The surface that this nanobody covers on FlgN, a protein from Butyrivibrio, is largely helical, with hydrophobic side chains lying among charged and polar ones.

Target sequence: MSEAVNYLQVLSESLDKKIDILKQLEALTAAQKEIIDKGEFDEEAFNDNVDSKAALIDELEKLDTGFQILYDNIKNQIEGNKDRYKQEIAALQVKIKTITDLSLALQVAEQRNNVIVRNRFNSIRKDVYQAKKNREVASNYYKSMNNISSQSYFMDKKK

Starting nanobody: QVQLVETGGGSVQAGDSLTLSCAASERVFDEGAAGWYRQVPGKEREPVAALFFGDVITNYADSVEGRFTISRDNAKNTMYLRMSSLKPEDTAVYYCAAGKFNHMPNNYPYWGQGTQVTVSS

The two are predicted to dock like this:
């Protein structure tokens, strides 16, 4: 078994972990909707949900970094020999498509929750929610999911 | 800092073809992930096409698959979007983006300023 095939298998397993994390985030985002839709707001449940999502988002970003490192080790072997690794590449492509689809579905759910918070809570509660998302290790995640059109790359760099 | 500049936008009629270019100030299209996004005024930016692992893997939005082709030329440090069979629904500002491996929507450190594509019926 070639070294490149072993790397491609590890990359494939990393994508499986990413799929699992995205499914968990989808579930936590649905649970978050239930919390913010209830008449009596349970702040403890909301904070626990946000903390649980933050831990998963941190793990997601570590997987992306680790994936990049592994790819960098073998990229020249793969790019010059795509036909040799056709089956392994096809497996990665299927998983990346799945991840893209899960990510888009999650974006819709995150945007829905953001609208609920904006429309249903007073400005103090909205500010606390936004500050908590901005203090999270995954501030880029939330910006990406909410697609804030007025925000620029330079604004993010100045943080 | 990588700077990205889109060119090739313009006004065309439905059924026409158009090729967008994204020139980068540094090598960026052979290392991780890159893509094209589009935004209609008043709507969210949406992914159109993406490259992963250089050009080993390509993904497309369902609405453009079969009509659009993403590619790159490392010698010119340029990424392309060939758009064929254009529809009025393709009218948008098109952005290129690039960075390390990332397939999350809108999660790239480097973005271009955008180029307008307008498709008349």

All structures and outcomes here are computed predictions, not laboratory measurements. Numbering is sequential along each chain and follows no antibody scheme. Substitutions are always in the binder, and the partners they touch belong to the target. Each candidate is made from the running best and compared with it.

The first candidate changes CDR2, with Phe52 to Ile and Phe53 to Asp. Phe52 rests on target Ile96, while Phe53 lies against Phe67 and Tyr71. The modelled interface deteriorates sharply, and no reliable pose emerges. Losing both rings and bringing a charge to a hydrophobic patch is probably costly.

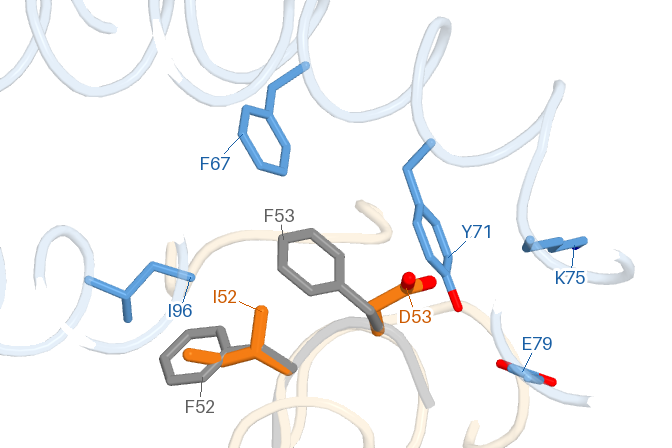
Phe52 to Ile and Phe53 to Asp, laid onto the earlier pose near Phe67, Tyr71 and Ile96, with old side chains gray, new ones orange and target residues blue. Only one of the repeated predictions is pictured each time, with dashes for its possible hydrogen bonds; the discussion ignores those that don't recur across predictions.

Next, Phe53 to Val accompanies two CDR3 substitutions, Phe101 to Tyr and Pro109 to Trp. Phe101 touches target Phe67 and Gln68; Pro109 has no stable partner. Again the modelled interface deteriorates greatly, leaving the binder's placement uncertain. Valine may be too short, or removing proline may disturb the loop.

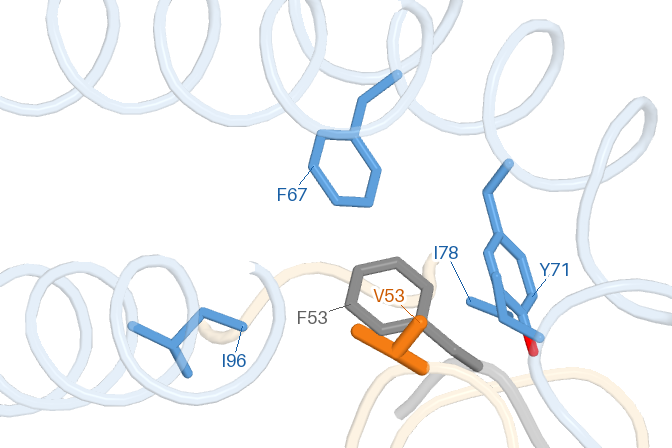
Phe53 to Val beside target Phe67, Tyr71, Ile78 and Ile96.

Phe101 to Tyr is then combined with His103 to Phe and Met104 to Gln. His103 contacts target Lys18 and Ile99, and Met104 meets Ser103, Tyr141 and Met145. The modelled interface improves, making this the running best. In a shifted pose, Phe103 reaches Leu11, Phe67 and Gln68, Gln104 hydrogen-bonds to Asp64, and Tyr101 has no consistent contact. Phenylalanine plausibly suits these largely nonpolar surroundings better than histidine, though its contribution is not isolated.

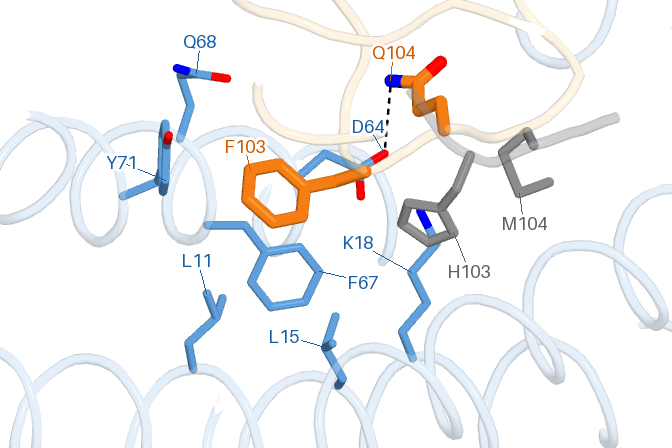
His103 to Phe and Met104 to Gln near target Leu11, Lys18, Asp64 and Phe67, with the old binder laid onto the new pose.

Phe53 to Leu and Asn102 to Ser follow. Phe53 now touches target Tyr71 and Ile96, while Asn102 lacks a regular partner. The modelled interface improves, and both substitutions are carried forward. Leu53 fits against Phe67 and Tyr71, with a backbone hydrogen bond to the latter. Ser102 hydrogen-bonds to Gln68, and Phe103 settles against Ile96 and Ile99. The smaller side chains may let the loops seat more closely.

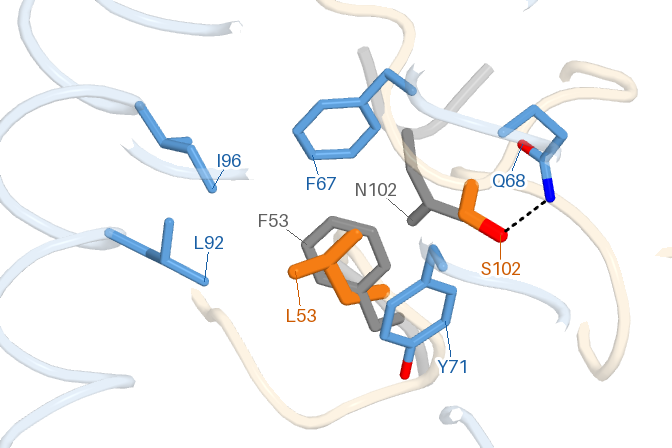
Phe53 to Leu and Asn102 to Ser near target Phe67, Gln68 and Tyr71.

Glu31 to Tyr in CDR1 and Gly54 to Ser alter peripheral residues, which graze target Lys75 and the Tyr71 and Glu79 pair, respectively. Here the modelled interface deteriorates. Tyr31 remains peripheral, and Ser54 meets Glu79, but binder Val56 loses Lys82. These small differences offer no clear explanation.

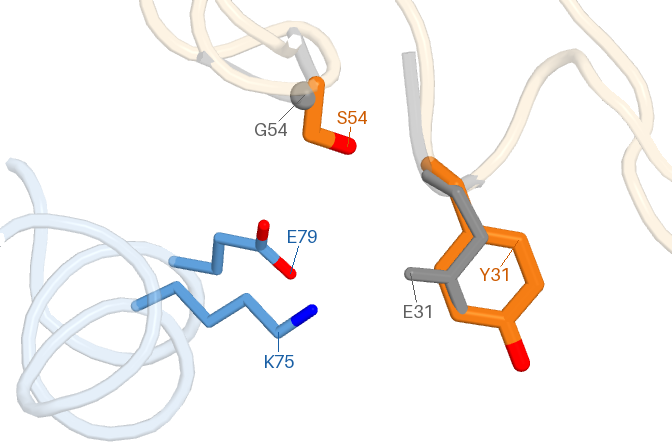
Glu31 to Tyr and Gly54 to Ser near target Lys75 and Glu79.

Another candidate pairs Leu53 to Tyr with Phe103 to Asn. Leu53 covers target Phe67 and Tyr71, and Phe103 sits among Leu15, Phe67, Ile96 and Ile99. The modelled interface deteriorates markedly. Tyr53 keeps its predecessor's partners and adds Ile96, but Asn103 loses both isoleucines. A small polar amide is probably a poor filling for this hydrophobic site.

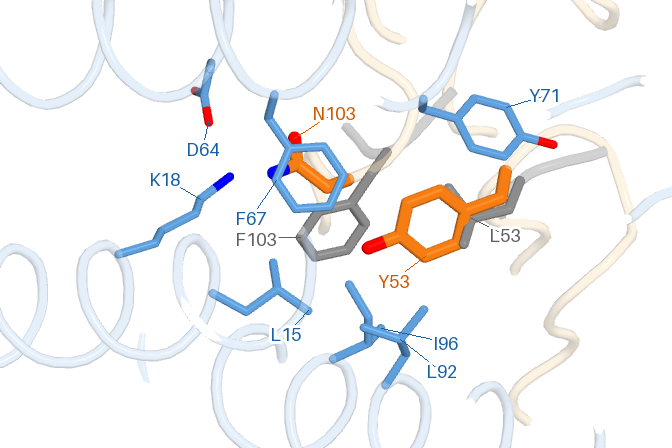
Leu53 to Tyr and Phe103 to Asn near target Leu15, Phe67, Tyr71 and Ile96.

Leu53 to Phe, Tyr101 to Phe and Phe103 to His restore starting residues, replacing both hydrophobic contacts just described and a tyrosine that only brushes target Gln68. The modelled interface deteriorates. Phe53 retains Phe67 and Tyr71, and Phe101 takes over Leu15, Phe67 and Ile96, while His103 disengages. Ser102 loses its hydrogen bonding to Gln68, suggesting that the site is filled at the expense of the loop's fit.

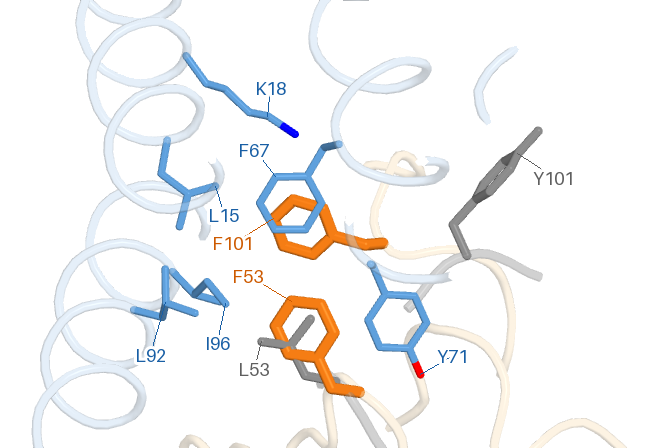
Leu53 to Phe and Tyr101 to Phe near target Leu15, Phe67 and Ile96, with the old binder laid onto the new pose.

Phe52 to Lys and Phe103 to Tyr change two rings that share target Ile96. A severe deterioration of the modelled interface follows, with no dependable pose. Either the charge or the hydroxyl could be hard to bury there.

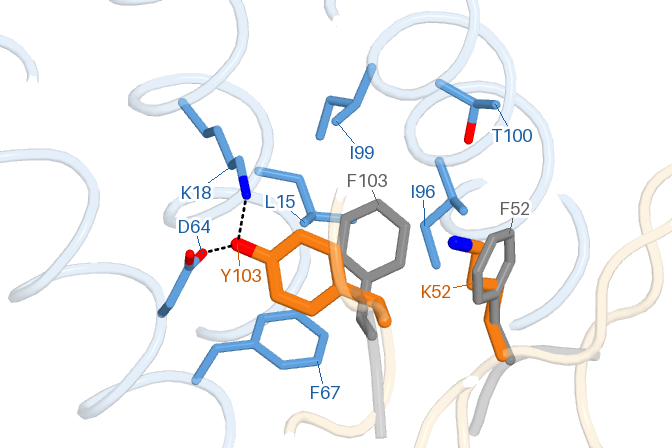
Phe52 to Lys and Phe103 to Tyr near target Leu15, Phe67, Ile96 and Ile99.

The same rings on target Ile96 are replaced in Phe52 to Gln and Phe103 to Pro. The modelled interface deteriorates steeply. Gln52 still reaches Ile96, but Pro103 makes no lasting contact, and Ser102 loses Tyr71. Proline probably cannot fill the space and may also reshape CDR3.

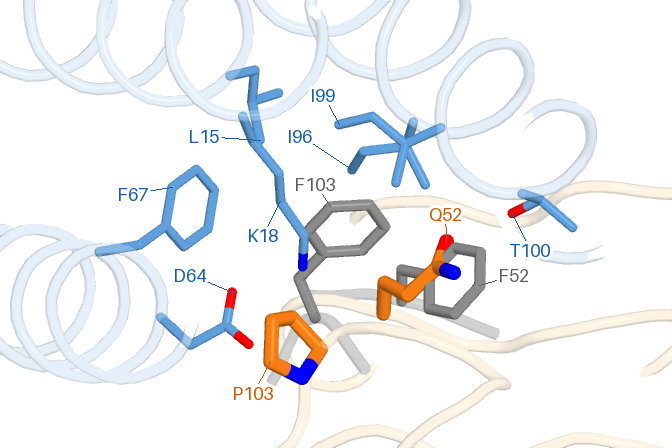
Phe52 to Gln and Phe103 to Pro near target Leu15, Phe67, Ile96 and Ile99.

Phe103 to Val comes with Asn106 to Thr. Phe103 occupies its hydrophobic site, while Asn106 hydrogen-bonds with target Thr100, Ser103 and Gln107 and touches Leu104. With this pair, the modelled interface deteriorates. Val103 keeps Phe67 and Ile96 but loses Leu15 and Ile99, and Thr106 merely rests against Ser103. Both reduced bulk and lost hydrogen bonds may contribute.

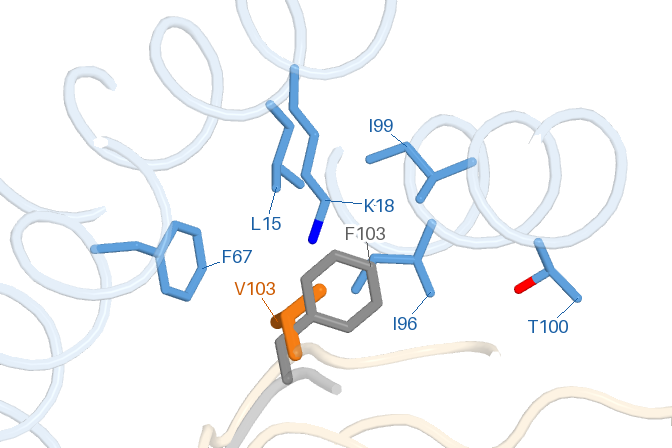
Phe103 to Val near target Leu15, Phe67, Ile96 and Ile99.

Asn59 to Leu and Tyr108 to Ser involve little existing contact: Asn59 skims target Gln93, Lys97 and Thr100, and Tyr108 has no fixed partner. The modelled interface deteriorates. The binder adopts a different pose, with Leu59 on Ile96 and Ser108 forming backbone hydrogen bonds with Asp156 and Lys157. The new contacts do not themselves explain the decline.

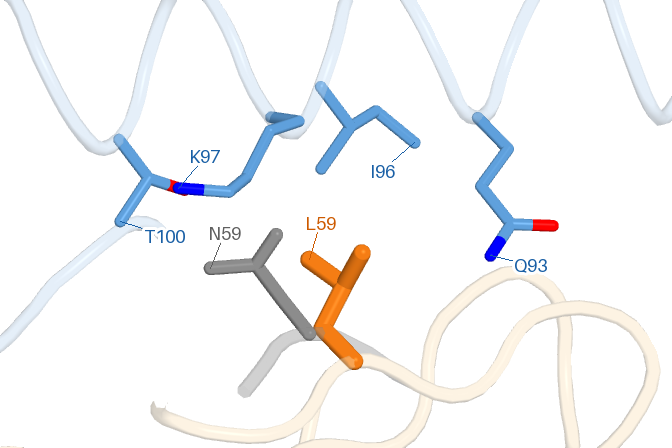
Asn59 to Leu near target Gln93, Ile96, Lys97 and Thr100.

Tyr101 to Gly, Asn107 to Val and Tyr108 to His are tried together. The first two old residues lightly touch target Gln68 and Gln107, respectively, and the third has no regular contact. The modelled interface deteriorates substantially. None of the replacements engages firmly, and Ser102 loses its hydrogen bonding to Gln68. Glycine may loosen the loop.

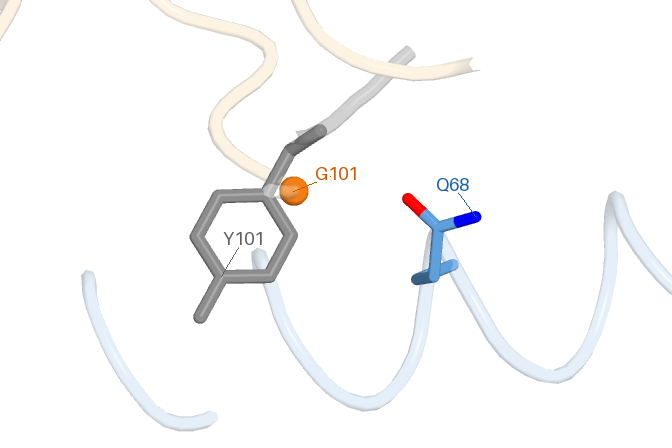
Tyr101 to Gly beside target Gln68.

Phe52 to Asn, Leu53 to Val and Tyr101 to Trp replace the residues on target Ile96, on Phe67 and Tyr71, and at the edge of Gln68. The result is a large deterioration of the modelled interface. Trp101 meets Asp64 and Gln68, and Asn52 keeps Ile96, but Val53 loses Phe67 and binder Asp55 loses its salt bridge to Lys82. Shorter CDR2 side chains probably cover the hydrophobic surface less well.

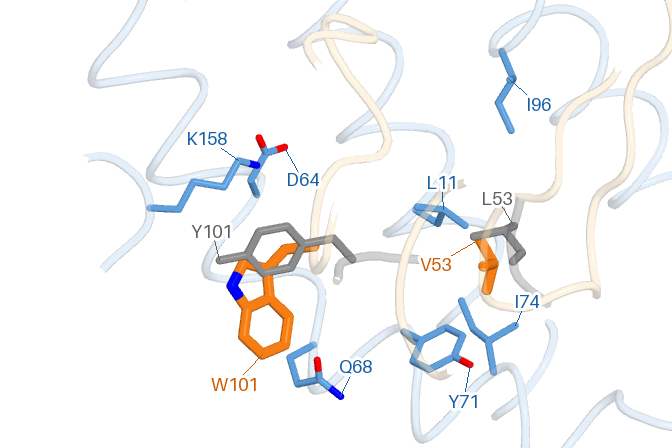
Leu53 to Val and Tyr101 to Trp near target Asp64, Gln68, Tyr71 and Ile96.

Asn106 to Thr returns, now with Asn107 to Lys. Asn106 has its hydrogen bonds around target Ser103, whereas Asn107 scarcely reaches Gln107. The modelled interface improves, and this candidate becomes the running best. Thr106 hydrogen-bonds to Ser103 and lies against Gln107 and Phe154, while Lys107 forms a salt bridge with Asp64. As the pose adjusts, Tyr101 gains Phe67. The charge pairing is a plausible cause, although threonine may also help in this setting.

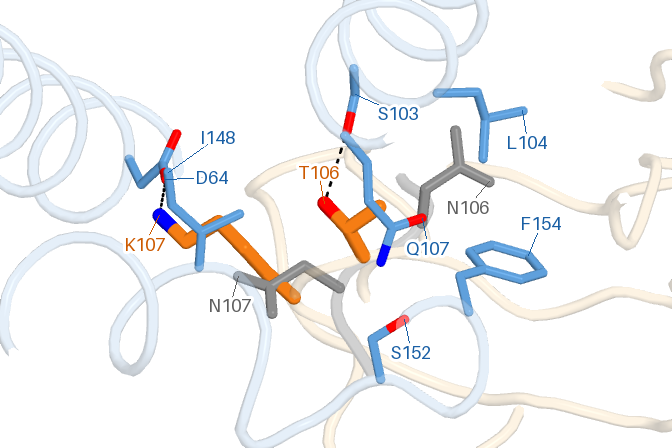
Asn106 to Thr and Asn107 to Lys near target Asp64, Ser103, Gln107 and Phe154.

Val56 to Ser is paired with Tyr101 to Gly. Val56 nestles among target Ile78, Glu79, Lys82 and Ile89, and Tyr101 now lies on Phe67 and Gln68. The modelled interface deteriorates heavily. Ser56 retains only Lys82, and Gly101 hardly reaches Gln68, so lost nonpolar packing in both loops is the likely reason.

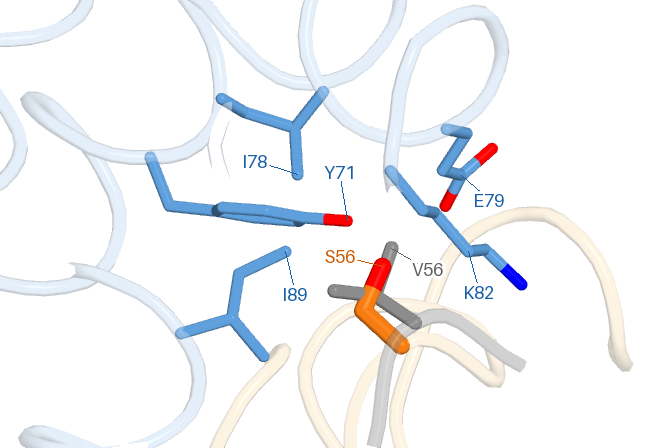
Val56 to Ser near target Ile78, Glu79, Lys82 and Ile89.

Asp30 to Ser and Tyr110 to Glu change a residue with a backbone hydrogen bond to target Lys75 and one without a stable partner. The modelled interface deteriorates. Neither replacement holds a contact, and in the shifted pose Tyr101 leaves Phe67. The effect may be indirect, through loop shape.

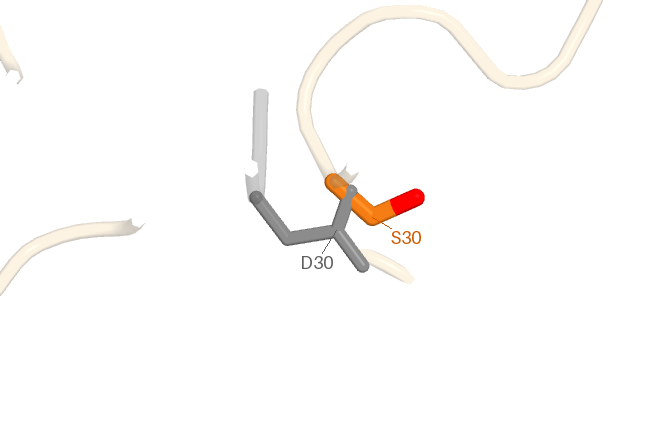
Asp30 to Ser, with no target residue close enough to be drawn.

Tyr101 to Phe and Ser102 to Gly each remove a hydroxyl. Tyr101 touches target Phe67 and Gln68, and Ser102 now makes a backbone hydrogen bond with Lys18. The modelled interface deteriorates sharply. Phe101 moves to Asp64, Gly102 disengages, and Phe103 loses its backbone hydrogen bond to Thr100. Added flexibility may unsettle this part of CDR3.

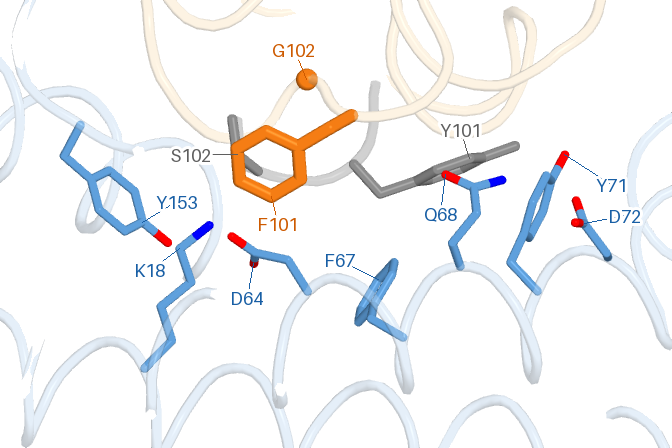
Tyr101 to Phe and Ser102 to Gly near target Lys18, Asp64, Phe67 and Gln68.

The best design overall carries Phe53 to Leu, Phe101 to Tyr, Asn102 to Ser, His103 to Phe, Met104 to Gln, Asn106 to Thr and Asn107 to Lys. Its modelled interface is greatly improved over the start and is predicted with confidence.

Final nanobody: QVQLVETGGGSVQAGDSLTLSCAASERVFDEGAAGWYRQVPGKEREPVAALFLGDVITNYADSVEGRFTISRDNAKNTMYLRMSSLKPEDTAVYYCAAGKYSFQPTKYPYWGQGTQVTVSS

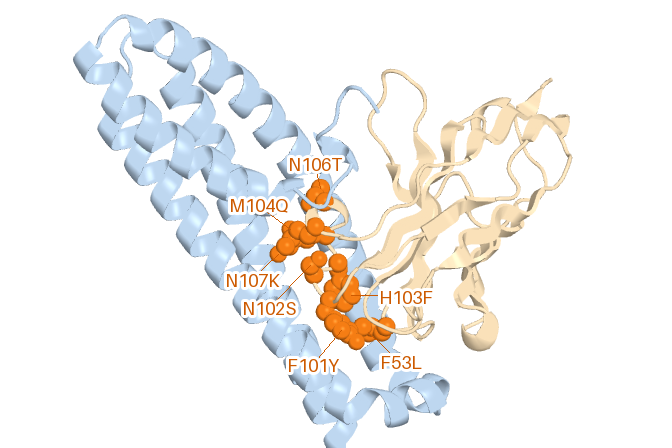
The whole final complex, with the target pale blue, the binder pale orange and side chains that differ from the start as orange spheres.

On this target, the predictions favor hydrophobic side chains at the center of the interface. These are binder Phe103 against target Leu15, Phe67 and Ile96, Phe52 on Ile96, and Leu53 on Phe67 and Tyr71. Binder Val56 and Ile57 extend that cover toward Ile78, Ile89 and Leu92, and Tyr101 lies over Phe67 and Gln68.

Around this center, the predictions favor matched charges and hydrogen bonds. Binder Asp55 pairs with target Lys82 and Lys107 with Asp64, while Gln104 and the Ser102 backbone bond to Lys18, and Thr106 to Ser103.

They disfavor smaller or more polar replacements for binder Phe52, Val56 and Phe103, valine or aspartate at 53, and glycine at 101 or 102. Even positions with little target contact are not necessarily free to change. Because every candidate combines substitutions, these preferences remain inferences, and actual binding is untested.